Side-chain choices for a nanobody against RNA polymerase subunit epsilon

The target is the epsilon subunit of DNA-directed RNA polymerase from Lactococcus. The site is a sheet surface of aromatic and charged residues, bordered by helices and loops.

Target sequence: MLFKVFYQESKKRSPKRETTHSLYLELDTTDVRQGVIQAREIMRDNTDYHVEFVDAISDEQAAYERESDGFNITTF

Starting nanobody: QVQLVESGGGMVQPGGSLRLSCAASGFTIDENRMSWVRRAPGKGPEWVSTIASFNVETSYAESVEGRFTISRDNAKNTLYLQMNSLKPEDTALYYCAKGVHGGYYSEGAYWGQGTQVTVSS

Here is the predicted structure of the unmutated complex.
Amino acid sequence: MLFKVFYQESKKRSPKRETTHSLYLELDTTDVRQGVIQAREIMRDNTDYHVEFVDAISDEQAAYERESDGFNITTF
Amino acid sequence: QVQLVESGGGMVQPGGSLRLSCAASGFTIDENRMSWVRRAPGKGPEWVSTIASFNVETSYAESVEGRFTISRDNAKNTLYLQMNSLKPEDTALYYCAKGVHGGYYSEGAYWGQGTQVTVSS
Repeated sequence: MLFKVFYQESKKRSPKRETTHSLYLELDTTDVRQGVIQAREIMRDNTDYHVEFVDAISDEQAAYERESDGFNITTF
Repeated sequence: QVQLVESGGGMVQPGGSLRLSCAASGFTIDENRMSWVRRAPGKGPEWVSTIASFNVETSYAESVEGRFTISRDNAKNTLYLQMNSLKPEDTALYYCAKGVHGGYYSEGAYWGQGTQVTVSS
């Protein structure tokens, strides 16, 4: 299941376009809520980033996202 | 034919409440990240709130956290913003948006026409 993680590289309370980044994680889960928990744990354990928001990407939307230029799944 | 139609704006006194609605057509809001963005007079767009696909997370700008609640009714394909304890600085044109989060006012995002909220004594 594909997840998109939005984050700041430094701790900020209000996201801005130029400081908000995103990455994709692919997790071996069928439970969306468990996947969000796992995604946040992965980010906590592997980065110092401040996670703003985690979004689960539906299968239909994932097909479009994978076709975009520069699409990449992050692994740690 | 993606369409977003906001409604529910109006004039209220400080401390009052409003509930904004956004009727969506041409896509299923449950499977999409949905946001509220506002534009105050003479200012650029300010992100207000986002609800994740499948309702798994919500996020709020610091200025509205604790006062505003984003939600949706998937059966009606409608997004909501419950606004409580309204302040004059909440005065703005409020837009519902598909595919936006935080400072990502990305190319290809869909926006409605907006609904005006005016908070004044």

All structures and binding effects here are computed, not measured, and may be mistaken. Numbering is sequential along each chain, and residues belong to the nanobody unless marked as the target's. Each mutant is built on the reference, the best design so far, and its mutations carry forward only if it ranks higher.

Problem 1. A52 rests on target F53, H101 contacts target F6, E52 and F53, and G103 grazes the target. How do A52Y, H101K and G103Q fare together?

Solution. The mutant ranks far lower and has no reliable pose. Crowding by the larger side chains is plausible, but no single mutation can be blamed.

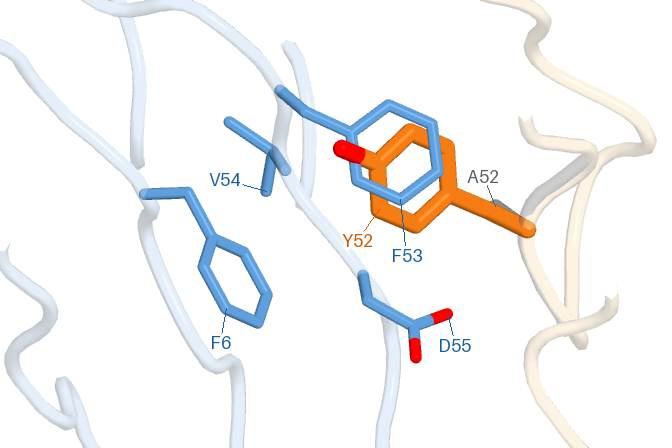
A52Y overlaid on the earlier pose near target F53 and D55, with the old side chain gray, the new one orange and target residues blue. Here and below, any dashes link polar atoms that lie close in one sampled model; a bond that most other predictions lack is treated as absent in the text.

Problem 2. H101 lies against target F6 and F53 and hydrogen-bonds to target E52. What does H101N do?

Solution. The ranking hardly moves. The pose shifts, bringing N101 to target E65 and E31 to target S58, which may offset the lost contacts.

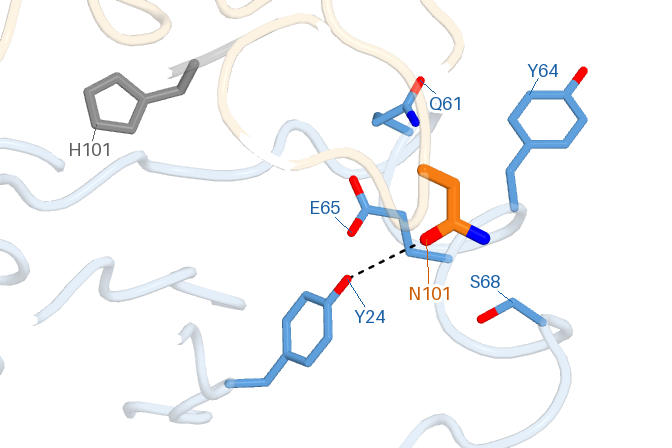
H101N near target Y64 and E65, with the old binder overlaid on the new pose.

Problem 3. R33, in CDR1, touches target F6 and F53 and forms a salt bridge with target D55, close to the like-charged target K4. What follows from R33K?

Solution. It is computed to be unfavorable, and its placement is uncertain. Charge is conserved, so arginine's broad, flat end may be what suits this aromatic patch.

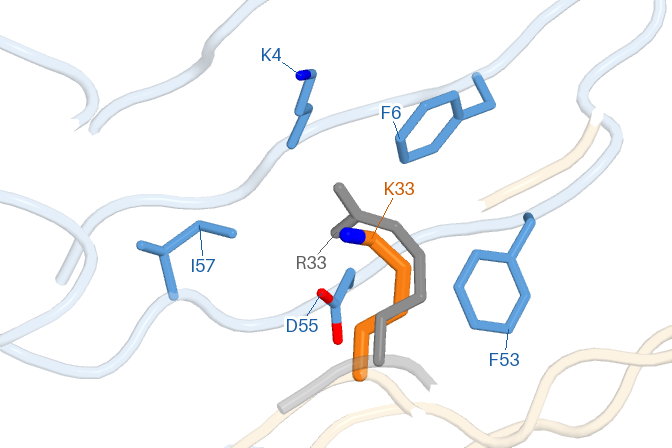
R33K with target K4, F6, F53 and D55.

Problem 4. V56, in CDR2, sits against target V32 and V36. How does V56A compare?

Solution. It ranks about level. Alanine scarcely reaches either valine, suggesting that this packing contributes little.

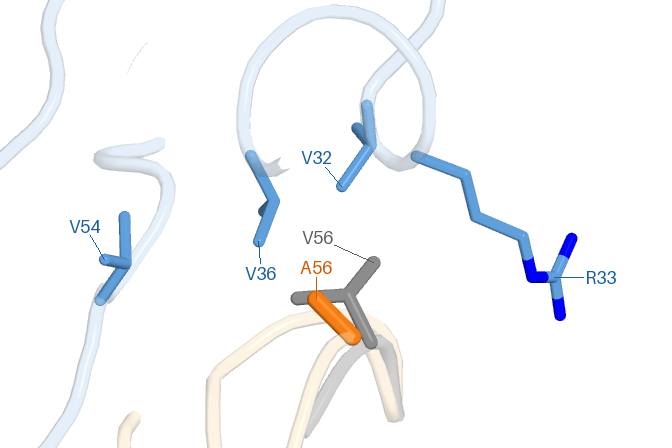
V56A beside target V32 and V36.

Problem 5. E57, in CDR2, pairs with target R40, hydrogen-bonds to the backbone of target V54 and touches target V36 and F53. What happens with E57K?

Solution. The mutation is computed to be strongly unfavorable. No dependable pose emerges, probably because a salt bridge gives way to repulsion from target R40.

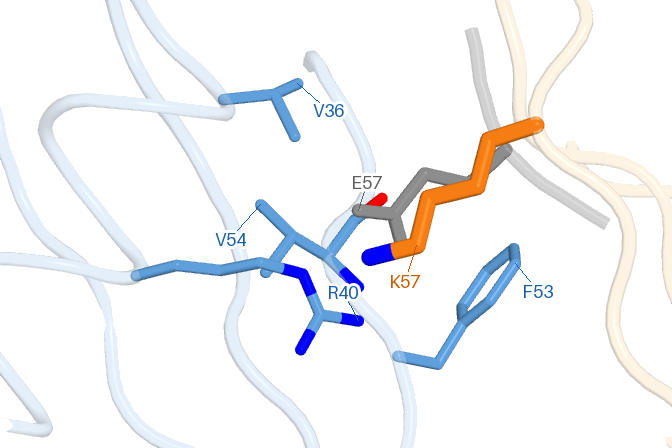
E57K overlaid on the earlier pose near target R40 and V54.

Problem 6. S53, in CDR2, hydrogen-bonds to target D55 and the backbone of target A56. Where does S53H rank?

Solution. It ranks far lower and cannot be placed with confidence. A ring probably does not fit where the small hydroxyl makes its bonds.

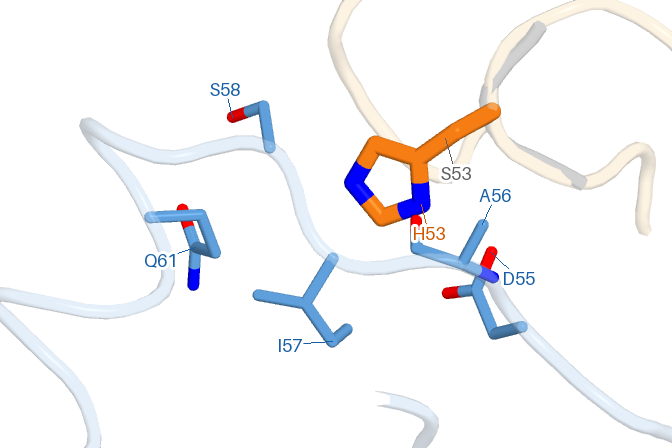
S53H with target D55 and A56.

Problem 7. F54, in CDR2, leans on target S58. What is the effect of F54Y?

Solution. The mutant ranks higher and becomes the reference. Y54 lies against target V32 and A56, whose nonpolar side chains may seat a ring better than serine does.

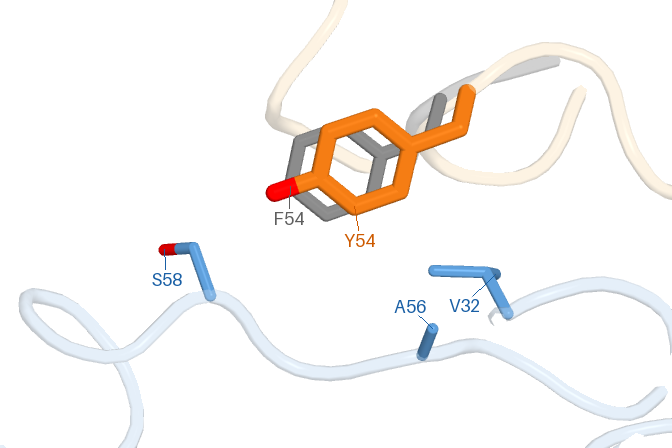
F54Y among target V32, A56 and S58.

Problem 8. In CDR3, H101 contacts target F6, E52 and F53, G103 grazes target R17, and Y104 covers target F6 and T20 to S22. What comes of H101G, G103R and Y104R?

Solution. Together they are roughly neutral. R103 gains a salt bridge with target E52 and hydrogen bonds with target T20, while R104 bonds to the backbone of target R17. These gains may balance the lost aromatic packing.

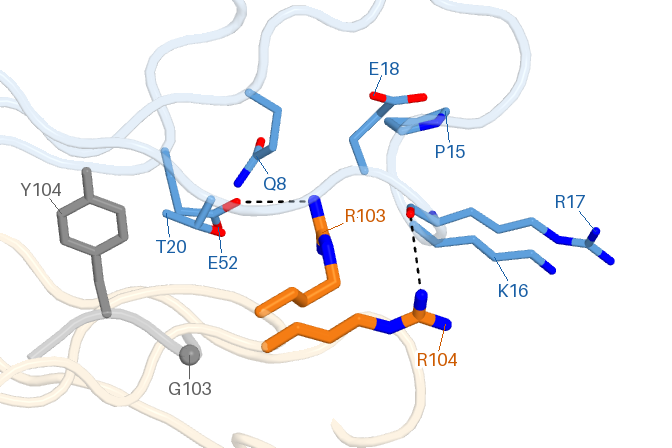
G103R and Y104R near target R17, T20 and E52, with the old binder overlaid on the new pose.

Problem 9. A52 touches target F53, S53 bonds to target D55 and A56, and S106 skims target K4, Q61 and E65. How do A52R, S53Y and S106Y fare?

Solution. The combination ranks far lower, with no trustworthy pose. Bulk at 52 and 53 may collide with the target strand, though the mutations' effects cannot be separated.

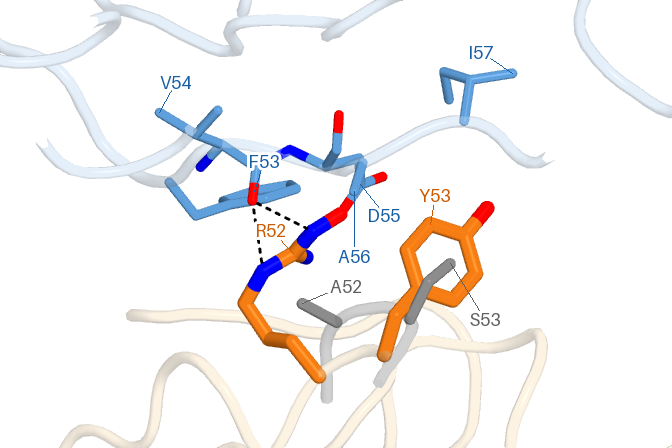
A52R and S53Y along target F53 to I57.

Problem 10. E57 combines packing against target V36 and F53 with bonds to target R40 and V54. What does E57L do?

Solution. Leucine is computed to be very unfavorable, leaving the pose unresolved. Nonpolar packing apparently cannot replace the carboxylate's bonds.

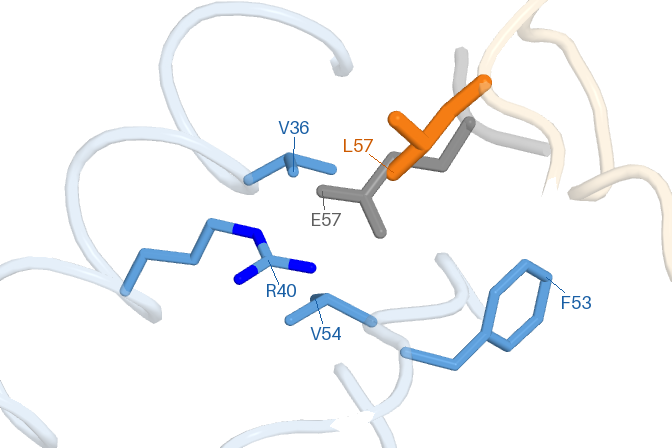
E57L overlaid on the earlier pose near target V36, R40 and F53.

Problem 11. T50, in CDR2, rests against target F53. How does T50V compare?

Solution. The rank is essentially unchanged. The similarly shaped valine keeps that contact, and A52 now touches target D55. The hydroxyl seems dispensable.

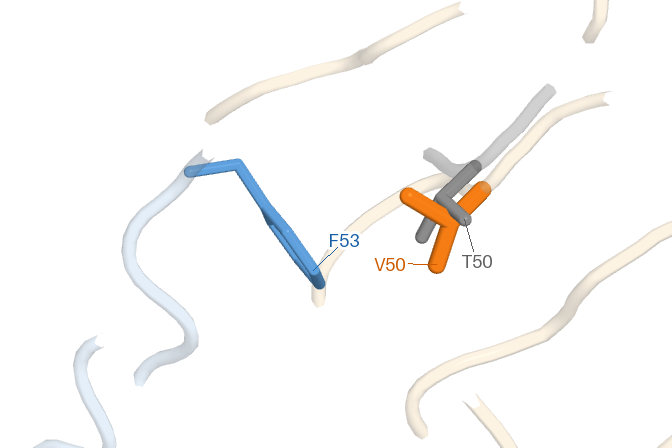
T50V beside target F53.

Problem 12. H101 still contacts target F6 and F53 and bonds to target E52. What happens with H101Y?

Solution. It is computed to be favorable and joins F54Y in the reference. Tyrosine keeps those interactions and adds packing against target E52, while A52 meets target D55. The larger ring probably fills this patch better.

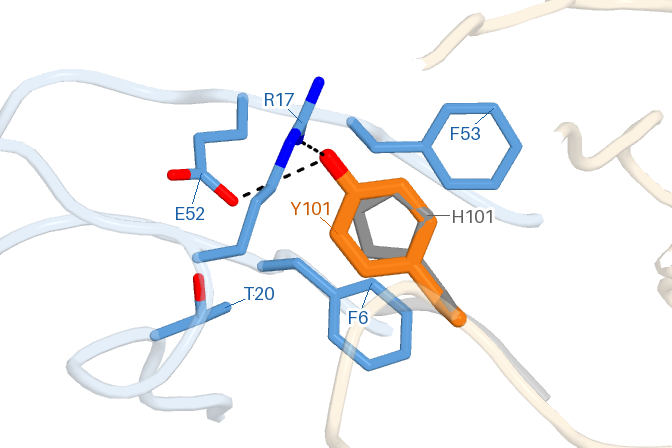
H101Y with target F6, E52 and F53.

Problem 13. N55 grazes target R33, V56 touches target V32, R33 and V36, and Y101 bonds to target E52. Where does a mutant with N55G, V56A and Y101F rank?

Solution. It ranks lower. F101 keeps its aromatic packing but loses the hydrogen bond, and positions 55 and 56 make little contact. Since V56A was neutral earlier, the missing hydroxyl or the flexible glycine is the likelier cause.

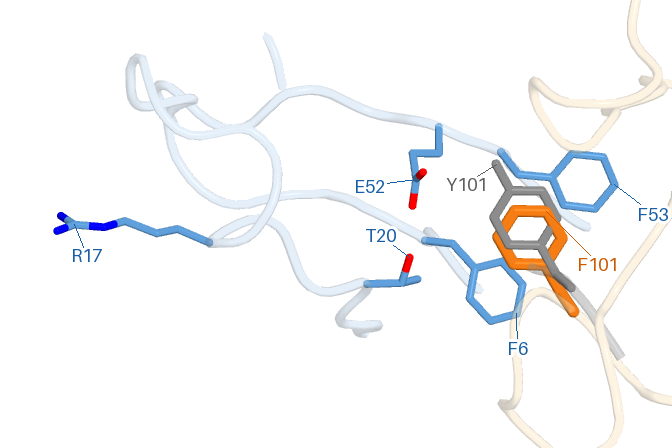
Y101F with target F6, T20, E52 and F53.

Problem 14. E57 reaches target R40 while lying against target V36, F53 and V54. What is the effect of E57D?

Solution. The change is computed to be unfavorable. Aspartate retains the salt bridge and the hydrogen bond but loses packing against target V36 and V54, so length appears to matter alongside charge.

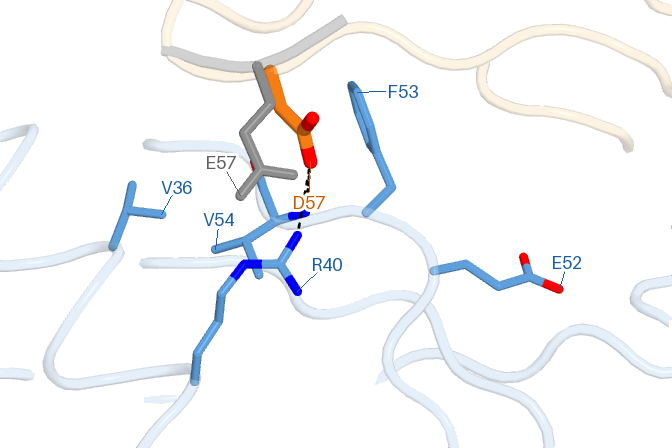
E57D with target V36, R40 and V54.

Problem 15. A52 sits against target F53 and D55. How does A52D fare?

Solution. This mutant ranks far lower and lacks a convincing pose. A carboxylate here would probably be crowded and repelled by target D55.

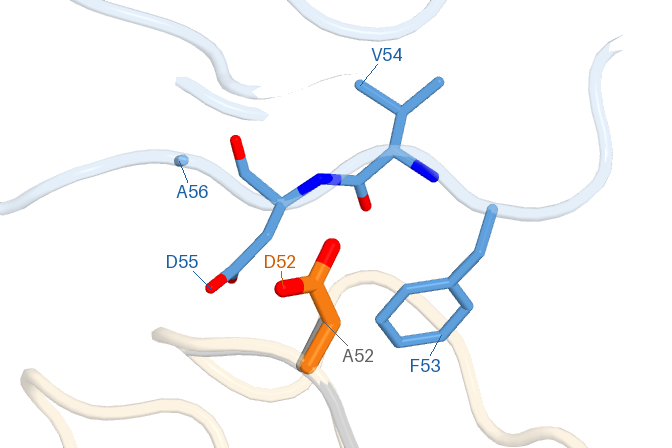
A52D overlaid on the earlier pose near target F53 and D55.

Problem 16. R33 pairs with target D55 near target K4, Y104 touches target F6, T20 and H21, and E107 skims target Q61. What comes of R33Y, Y104H and E107P?

Solution. The mutant ranks higher, and all three mutations enter the reference. Y33 lies on target F6 and D55, H104 covers target F6 and T20 to S22, and P107 meets target Y64 and E65 while its backbone bonds to target Q61. Less repulsion from target K4 and the new helix contacts may both help, but neither is tested alone.

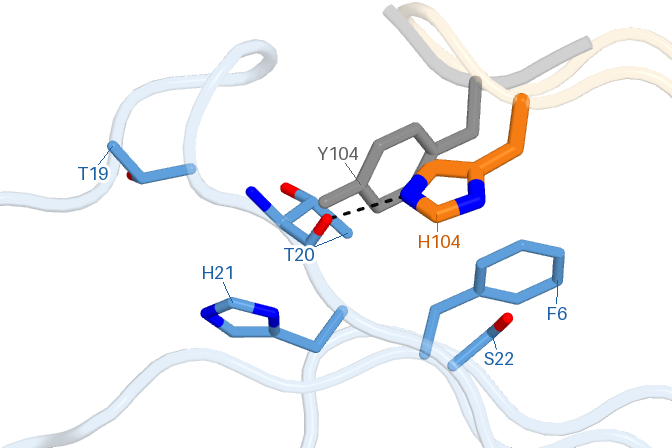
Y104H with target F6, T20, H21 and S22.

Problem 17. S53 retains its hydrogen bonds to target D55 and A56. What does S53R do?

Solution. Arginine ranks lower. Its backbone still bonds to target D55 and it touches target S58, but serine's other hydrogen bonds vanish. That loss probably outweighs contacts gained elsewhere.

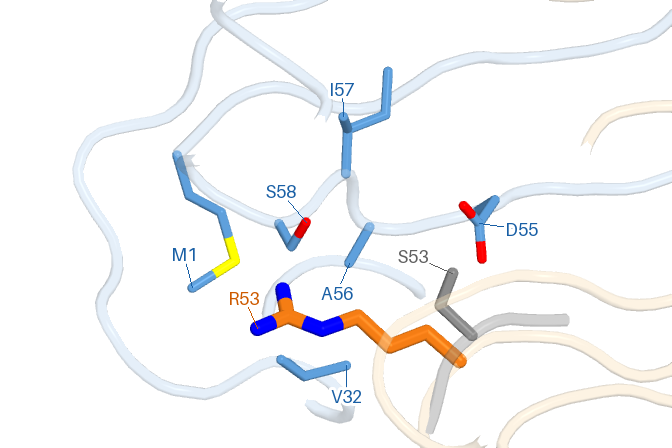
S53R with target D55, A56 and S58.

Problem 18. I51, in CDR2, only brushes target F53. How does I51W compare?

Solution. It is computed to be unfavorable. Tryptophan makes equally little contact, and Y33 gains packing against target F53, so the contacts do not explain the result.

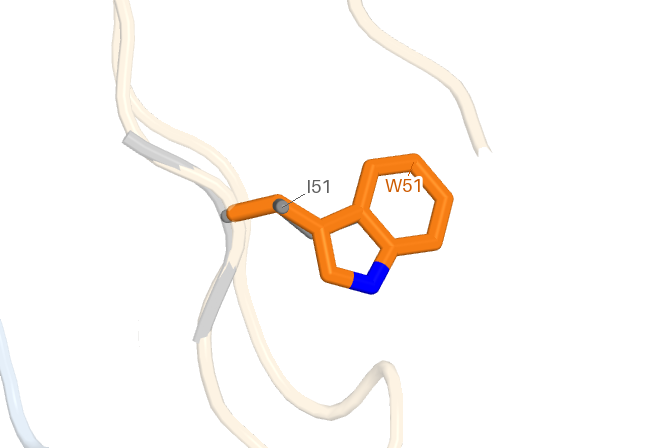
I51W, with no target residue near enough to draw.

The best design is the mutant from Problem 16, carrying R33Y, F54Y, H101Y, Y104H and E107P. It ranks far higher than the start, and its predicted interface is moderately confident.

Final sequence: QVQLVESGGGMVQPGGSLRLSCAASGFTIDENYMSWVRRAPGKGPEWVSTIASYNVETSYAESVEGRFTISRDNAKNTLYLQMNSLKPEDTALYYCAKGVYGGHYSPGAYWGQGTQVTVSS

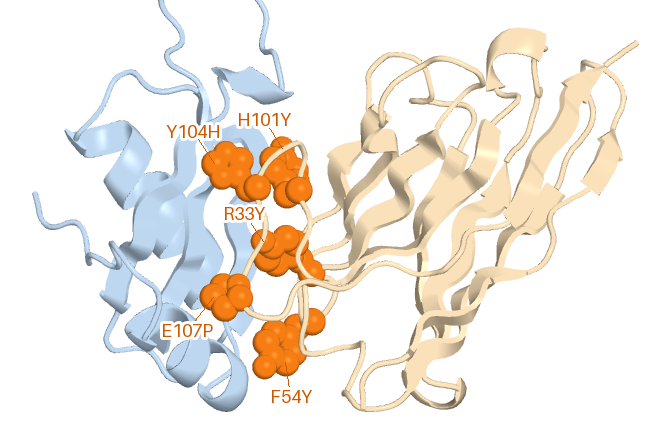
The final complex, with the target pale blue, the binder pale orange and side chains that differ from the start as orange spheres.

The predictions favor a binder whose CDR2 fits closely along target F53 to A56. That means a small residue at 52, serine at 53 for its hydrogen bonds, and glutamate at 57 for both its packing and its salt bridge with target R40. They favor tyrosine at 54, against target V32 and A56, and at 101, where it covers target F6 and F53 and bonds to target E52. Y33, H104 and P107 are favored as a set, while positions 50 and 56 tolerate modest changes.

The predictions disfavor an acid at 52, bulky replacements at 51 and 53 (and possibly 52), lysine at 33, and a shorter, nonpolar or positive side chain at 57.